# A minibinder for ribonuclease VapC, step by step

The target is ribonuclease VapC from Azospirillum.

Target sequence: MIGLDTNVLLRLVVENDPDQAAKARTAVRALVADGEVCFVGDIVLYEFVWVLEGVMRRDRETIARILDLILDNADIRVESETAARTASALHRQGFDFSDALIGLRNRDAGCATTLTFDRKAARLPEFQILS

Starting binder sequence: GTYTLTIDEDNKTVTVDFTDDDGNKSKFKFIYDDDDDDVYLLPELTQLPLTKKAIREEIEVLEKVKDEIKNPKIKKKIEKVINNVIEELKELLQ

A model of the two together, with the target as the first chain:
Amino acid sequence: MIGLDTNVLLRLVVENDPDQAAKARTAVRALVADGEVCFVGDIVLYEFVWVLEGVMRRDRETIARILDLILDNADIRVESETAARTASALHRQGFDFSDALIGLRNRDAGCATTLTFDRKAARLPEFQILS
Amino acid sequence: GTYTLTIDEDNKTVTVDFTDDDGNKSKFKFIYDDDDDDVYLLPELTQLPLTKKAIREEIEVLEKVKDEIKNPKIKKKIEKVINNVIEELKELLQ
């Protein structure tokens, strides 16, 4: 299993420089040719979404479709697939992707709630406001 | 093999579902946006066509798909990316 960092994942997915995208795919294929899978951790997925939304200024619907490319790819294992799919759906509804993922991962780790000062995050059932 | 081209203008996707002569399936899903020139695609990385015959079938399908995209705005955005995928597949033929 070969881990991908955020910049590699961006080059694999974003077709703004076709030569760089093809080189990235060729390099990854050479490493995983024996039926290995690529791994995308929660931190990488969070940073990937942050780049698409904050740096590249893509809208939430486009980001959701891009996340589906990753989540539906048989060669990629995401650290927390169910949490990532749920966070993507919540992000489409207007929540921050990071807040959704934080709350879901803390719940999966056994947390009864996640405390926050953020009123928007507290609208998620996994959070409780500190005020 | 057989293929289906699906263009969803509401969701801004172009999908090619392909089944080779041996029954193996692959999918190319192109995501575009009206407001930028970027296209998003993540083809299979390790489950490539098993044979050179299957690779040639995919190339032929992708060449046909370029001509079947009738909307000029969609064709303009997607055609270059399809050409790049075709060249990548040709590299696998050696």
């Amino acid at each position: 299993m070969i881990g991908l960092d955020t910049n590699v994942l961006l080059r694999l997915v974003v077709e703004n420089d076709p030569d760089q995208a093809a080189k990235a795919r060729t390099a990854v294929r050479a490493l995983v040719a024996d039926g290995e899978v690529c791994f995308v951790g929660d931190i990488v997925l969070y940073e990937f979404v942050w780049v698409l939304e904050g740096v590249m200024r893509r809208d939430r619907e486009t980001i959701a479709r891009i996340l589906d490319l990753i989540l539906d790819n048989a060669d990629i294992r995401v650290e927390s697939e169910t949490a990532a799919r749920t966070a993507s759906a919540l992000h489409r509804q207007g929540f921050d992707f990071s807040d959704a993922l934080i709350g879901l991962r803390n719940r999966d780790a056994g947390c009864a709630t996640t405390l926050t000062f953020d009123r928007k995050a507290a609208r998620l059932p996994e959070f409780q406001i500190l005020s | 093999g057989t293929y289906t081209l699906t263009i969803d203008e509401d969701n801004k996707t172009v999908t090619v579902d392909f089944t080779d002569d041996d029954g193996n399936k692959s999918k190319f899903k192109f995501i575009y946006d009206d407001d930028d020139d970027d296209v998003y695609l993540l083809p299979e990385l390790t489950q490539l066509p098993l044979t050179k015959k299957a690779i040639r079938e995919e190339i032929e399908v992708l060449e046909k798909v370029k001509d079947e995209i009738k909307n000029p705005k969609i064709k303009k955005k997607i055609e270059k990316v399809i050409n790049n995928v075709i060249e990548e597949l040709k590299e696998l033929l050696q």

The structures and binding outcomes described here are computational estimates, and none has been measured.

## Step 1: L41→R

Binder L41, on strand 4, forms a backbone hydrogen bond with target V13. Substituting arginine is predicted to leave binding about the same, so the starting design remains the parent sequence. R41 keeps that bond and adds a salt bridge to target E15, but repulsion from nearby target R25 may cancel the benefit.

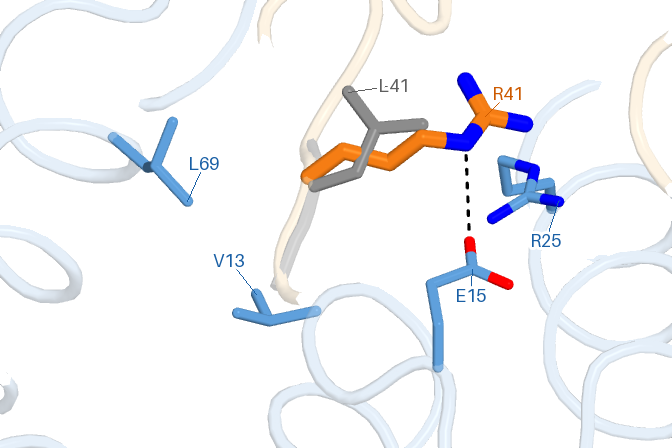
L41→R, with the old side chain in gray, the new one in orange, and target V13, E15, R25 and L69 in blue. Throughout, dashed lines are the polar contacts of just the one model drawn; a bond that most other predictions lack is treated as absent in the text.

## Step 2: V39→D

In a binder loop, V39 pairs its backbone with that of target E15. Aspartate here is predicted to weaken binding greatly and is dropped. The variant has no reliable modelled placement on the target, perhaps because it would bring a negative charge beside the acidic E15.

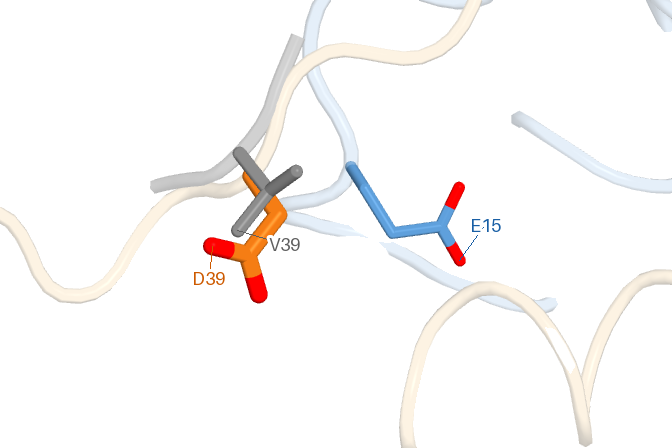
V39→D beside target E15.

## Step 3: K29→H

Binder K29, on strand 3, rests against target L69. Histidine is predicted to weaken binding, so lysine stays. H29 still touches L69, while binder L45 loses its packing against target D75. These contacts offer no clear explanation.

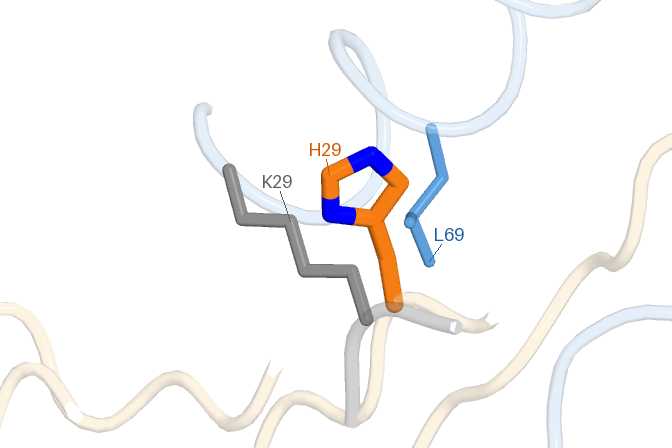
K29→H shown with target L69.

## Step 4: E88→D

From helix 2, binder E88 forms salt bridges with target R25 and R29. Shortening it to aspartate is predicted to weaken binding, and the parent sequence stands. D88 pairs only with R25, and binder P43 loses contact with that arginine. The charge is unchanged, so glutamate's longer reach probably matters.

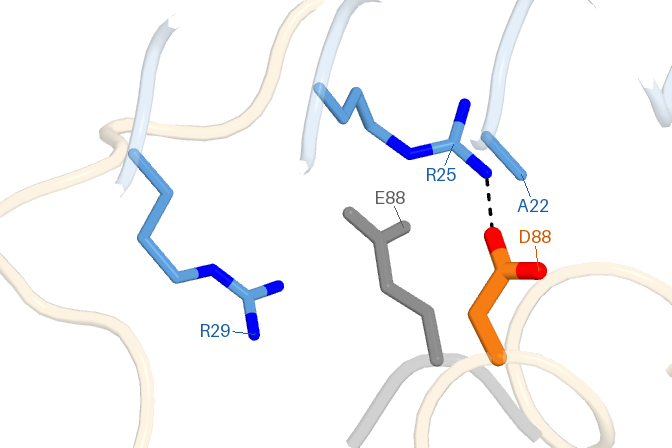
E88→D with target A22, R25 and R29.

## Step 5: Y40→S

Binder Y40, on strand 4, lies against target V13, V14 and I66 and hydrogen-bonds to target R58. The serine substitution is predicted to weaken binding and is not kept. S40 still meets V13 and I66 but loses V14 and R58. Tyrosine likely suits this site because its ring covers a nonpolar patch while its hydroxyl can reach a polar partner.

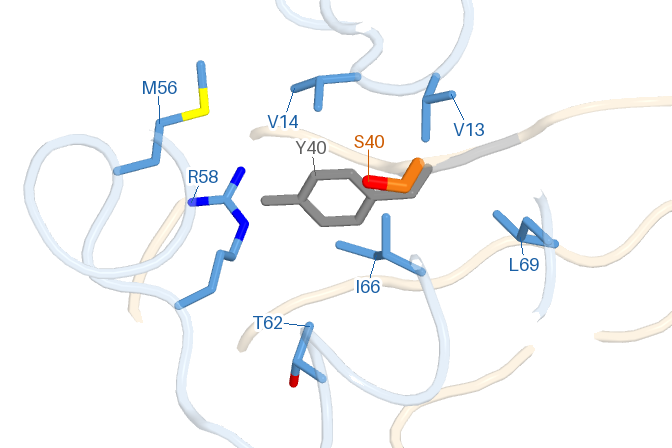
Y40→S among target residues including V13, V14, R58 and I66.

## Step 6: L42→Y

Binder L42 nestles among target L12, V13, L69, I70 and N73, with its backbone bonded to N73. Predicted binding weakens sharply with tyrosine, so leucine remains. No dependable bound arrangement emerges. This mostly hydrophobic pocket may be too tight for a rigid ring with a polar tip.

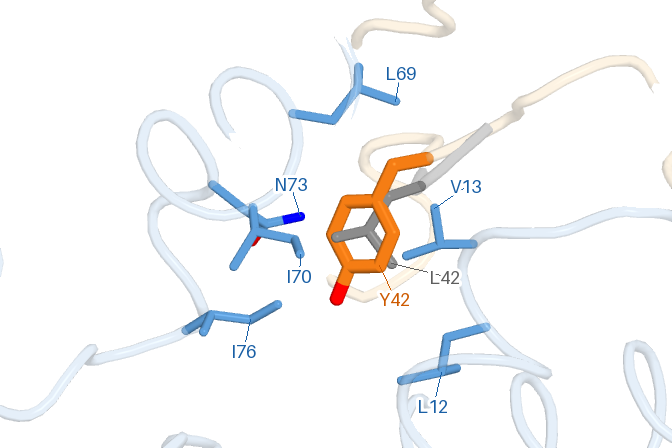
L42→Y with target L12, V13, L69, I70, N73 and I76.

## Step 7: L45→N

Just past strand 4, binder L45 touches target R25 and D75, and its backbone hydrogen-bonds to D75. Asparagine is predicted to strengthen binding and enters the parent sequence.

N45 retains only the backbone bond. Elsewhere, binder D33 gains a salt bridge to target R65, and binder Y40 and E44 now touch target T62 and N73, respectively. Binder T46 loses its packing, and binder E88 loses its bridge to target R29. The benefit may come from a resettling of the whole interface, since the new side chain adds no contact itself.

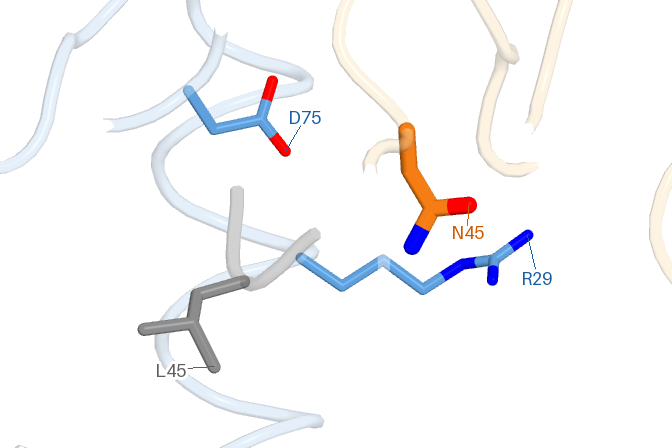
L45→N near target R29 and D75, with the old binder superimposed on the new pose.

## Step 8: I31→L

On strand 3, binder I31 contacts target R65 and L69. Its isomer leucine is predicted to strengthen binding and is carried forward. L31 also reaches target I66, suggesting that branching farther from the backbone fits this helical surface better. Meanwhile, binder D33 loses both its bridge to R65 and an unfavorable approach to target D59.

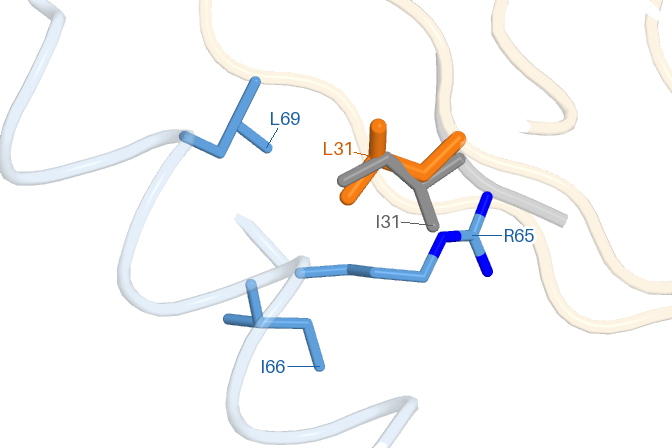
I31→L against target R65, I66 and L69.

## Step 9: L31→D

Binder L31 now sits against target R65, I66 and L69. Replacing it with aspartate is predicted to weaken binding severely, so the parent sequence keeps leucine. The variant cannot be placed with confidence. Burying a carboxylate against I66 and L69 probably costs more than attraction to R65 could repay.

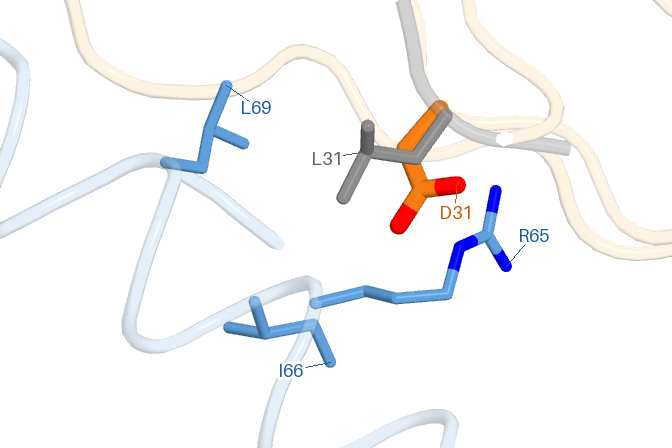
L31→D overlaid on the earlier design's pose, with target R65, I66 and L69.

## Step 10: Y40→L

In the current parent sequence, binder Y40 touches target V13, V14, T62 and I66 and hydrogen-bonds to target R58. Leucine is predicted to weaken binding greatly and is discarded. L40 keeps the nonpolar partners but loses T62 and R58, and binder L42 loses target V13. New contacts elsewhere do not compensate, which suggests that hydrophobicity alone cannot replace tyrosine's shape and hydroxyl.

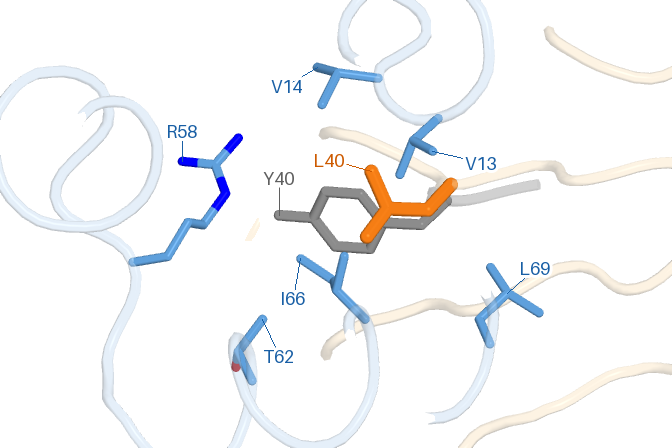
Y40→L with target residues including V13, V14, R58, T62 and I66.

## Step 11: N11→W

Binder loop residue N11 hydrogen-bonds to target R65 through its backbone. With tryptophan, predicted binding weakens, and asparagine is retained. W11 preserves the bond, but its ring finds no target partner. Binder E44 and T46 actually gain contacts, so the interface does not explain the decline.

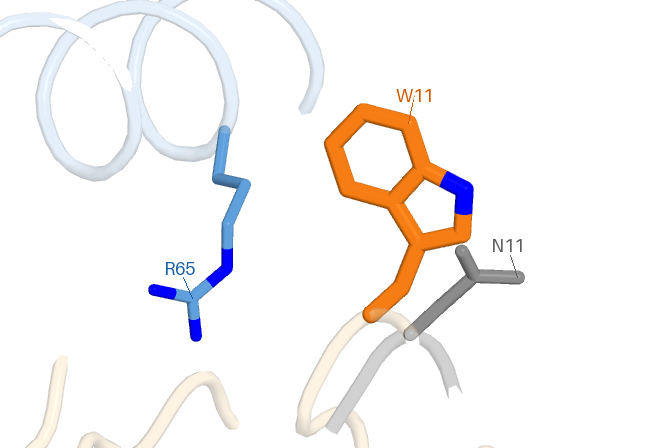
N11→W next to target R65.

## Step 12: N84→E

On helix 2, binder N84 hydrogen-bonds to target E15 and touches target P18. Glutamate makes little difference to predicted binding and is not adopted. E84 loses both interactions and puts a like charge near E15, while binder L41 loses its backbone bond to target V13. Binder E44 gains a bond to target A74, but why the losses are tolerated is unclear.

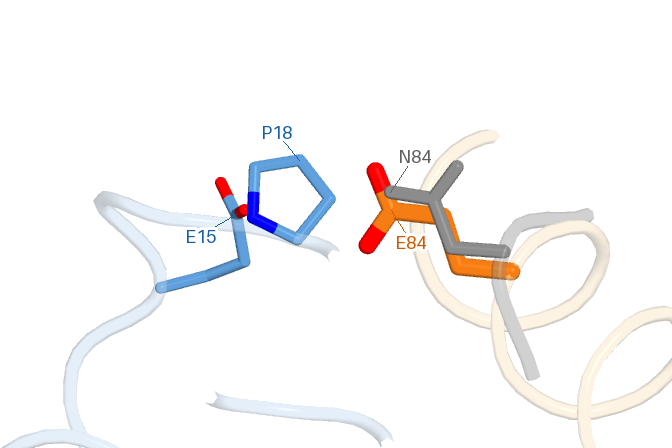
N84→E alongside target E15 and P18.

## Step 13: Y40→Q

This step puts glutamine in place of binder Y40, which spans target V13, V14, T62 and I66 and bonds to target R58. The substitution is predicted to weaken binding drastically, so tyrosine stays. No convincing complex is modelled. Serine, leucine and glutamine all lack a hydroxyl-bearing ring, a plausible shared weakness. Serine's milder result came in an earlier parent sequence and is not directly comparable.

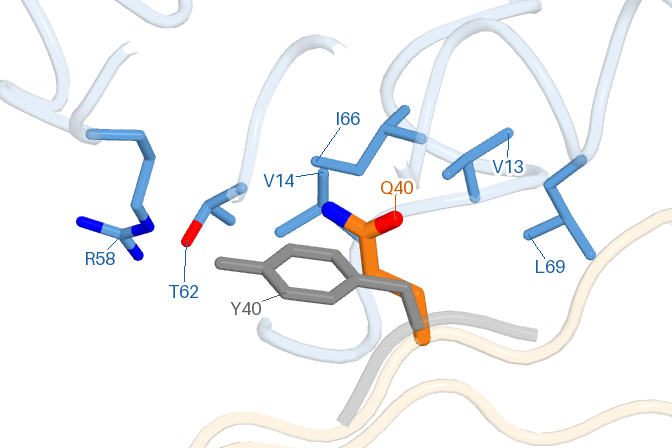
Y40→Q superimposed on the earlier design's pose, near target V13, V14, R58, T62 and I66.

## Step 14: P43→L

Binder P43, on strand 4, touches target R25 and makes a backbone hydrogen bond to target N73. Leucine is predicted to strengthen binding and joins L31 and N45 in the parent sequence. L43 has the same partners, and binder L42 loses target V13, so the contacts do not account for the gain. One possibility is that removing proline's constrained ring lets the strand adopt a more regular shape.

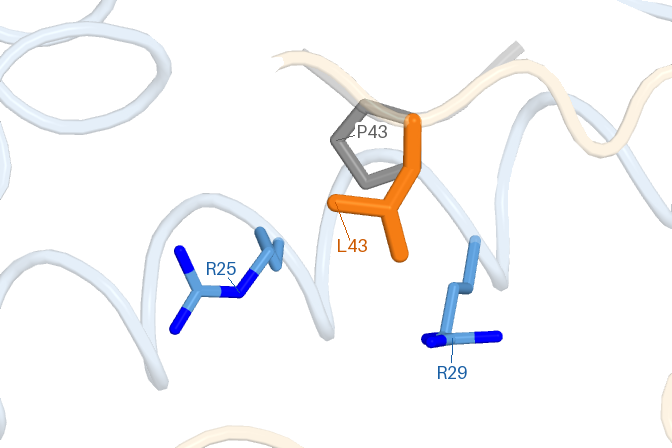
P43→L with target R25 and R29.

## Step 15: L50→Q

From a loop, binder L50 leans on target R29 and A30. Predicted binding is essentially unchanged with glutamine, and the parent sequence stays as it is. Q50 makes no lasting target contact, while gains and losses appear elsewhere. Leucine's packing here therefore seems dispensable.

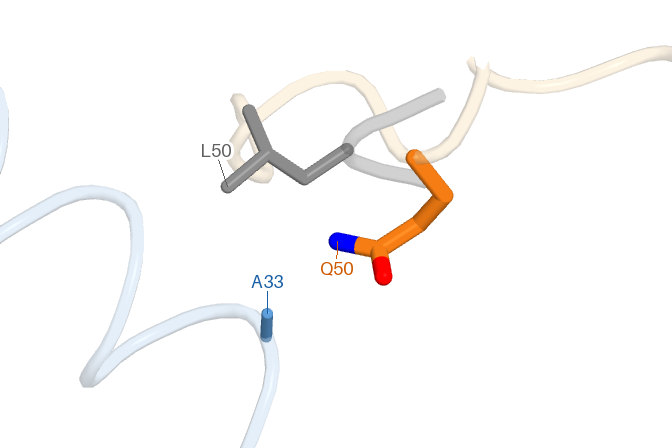
L50→Q near target A33, with the old binder overlaid on the new pose.

## Step 16: T46→L

Binder T46 hydrogen-bonds to target D75 through both backbone and side chain. Leucine at this loop position is predicted to weaken binding and is set aside. L46 touches target R29 but gives up the bonds to D75. Threonine's hydroxyl probably helps anchor the loop on that carboxylate, which a hydrocarbon side chain cannot do.

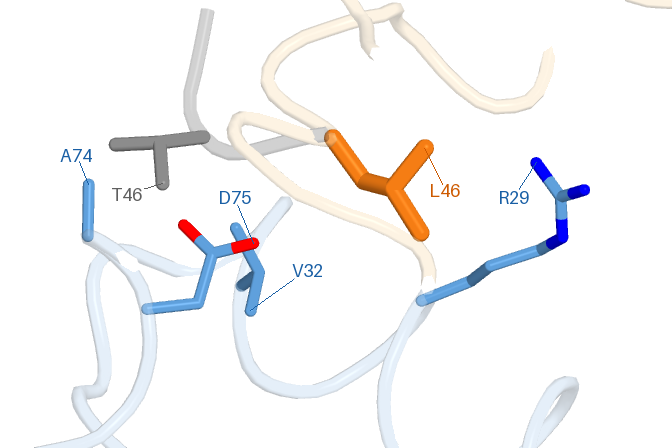
T46→L among target R29, V32, A74 and D75.

## Step 17: E44→F

Binder E44, on strand 4, lies against target N73 and A74 and hydrogen-bonds to the A74 backbone. Phenylalanine is predicted to weaken binding greatly, so glutamate is kept. F44 touches target D72 and N73 but loses A74. Binder L42 gains target L12, while binder Y40 loses target V13. The ring's packing seems a poor exchange for the polar link.

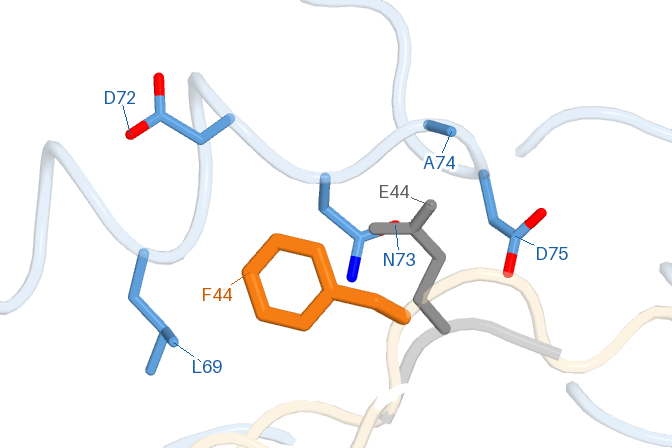
E44→F with target L69, D72, N73, A74 and D75.

## The resulting design

The best design overall combines I31→L, P43→L and L45→N. It is predicted to bind far more strongly than the starting design, and its interface is modelled with confidence.

Final binder sequence: GTYTLTIDEDNKTVTVDFTDDDGNKSKFKFLYDDDDDDVYLLLENTQLPLTKKAIREEIEVLEKVKDEIKNPKIKKKIEKVINNVIEELKELLQ

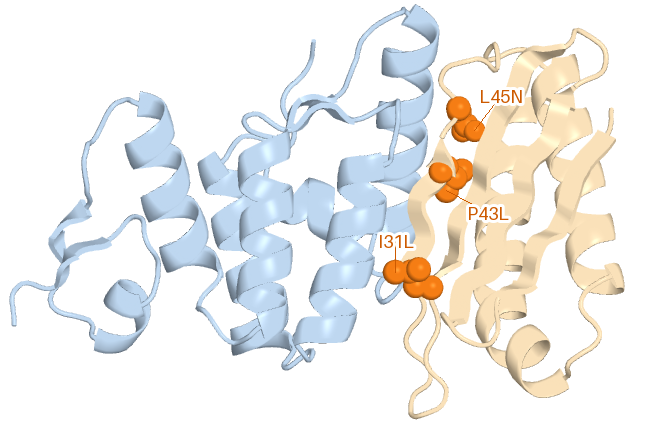
The whole final complex, with the target pale blue, the binder pale orange, and side chains that differ from the start as orange spheres.

## What this target wants from a binder

The predictions favor an interface built on binder residues 39 to 46, whose backbone hydrogen-bonds to target V13, E15, N73 and D75. Within that stretch, they favor tyrosine at 40 to combine nonpolar packing with a bond to target R58, and leucine at 42 for the pocket by target L69 and I70. Leucine is preferred to proline at 43. Polar side chains do better next: glutamate at 44 for the target's A74 backbone, asparagine at 45, and threonine at 46 for target D75.

Elsewhere on the binder, the predictions favor leucine at 31 against target R65, I66 and L69, lysine over histidine at 29, and glutamate over aspartate at 88, facing target R25. Binder positions 41, 50 and 84 tolerate the substitutions tried.

The predictions argue most strongly against aspartate at binder positions 31 and 39, the aromatic substitutions tried at 42 and 44, and giving up the tyrosine at 40. Tryptophan at 11 and leucine at 46 are also disfavored.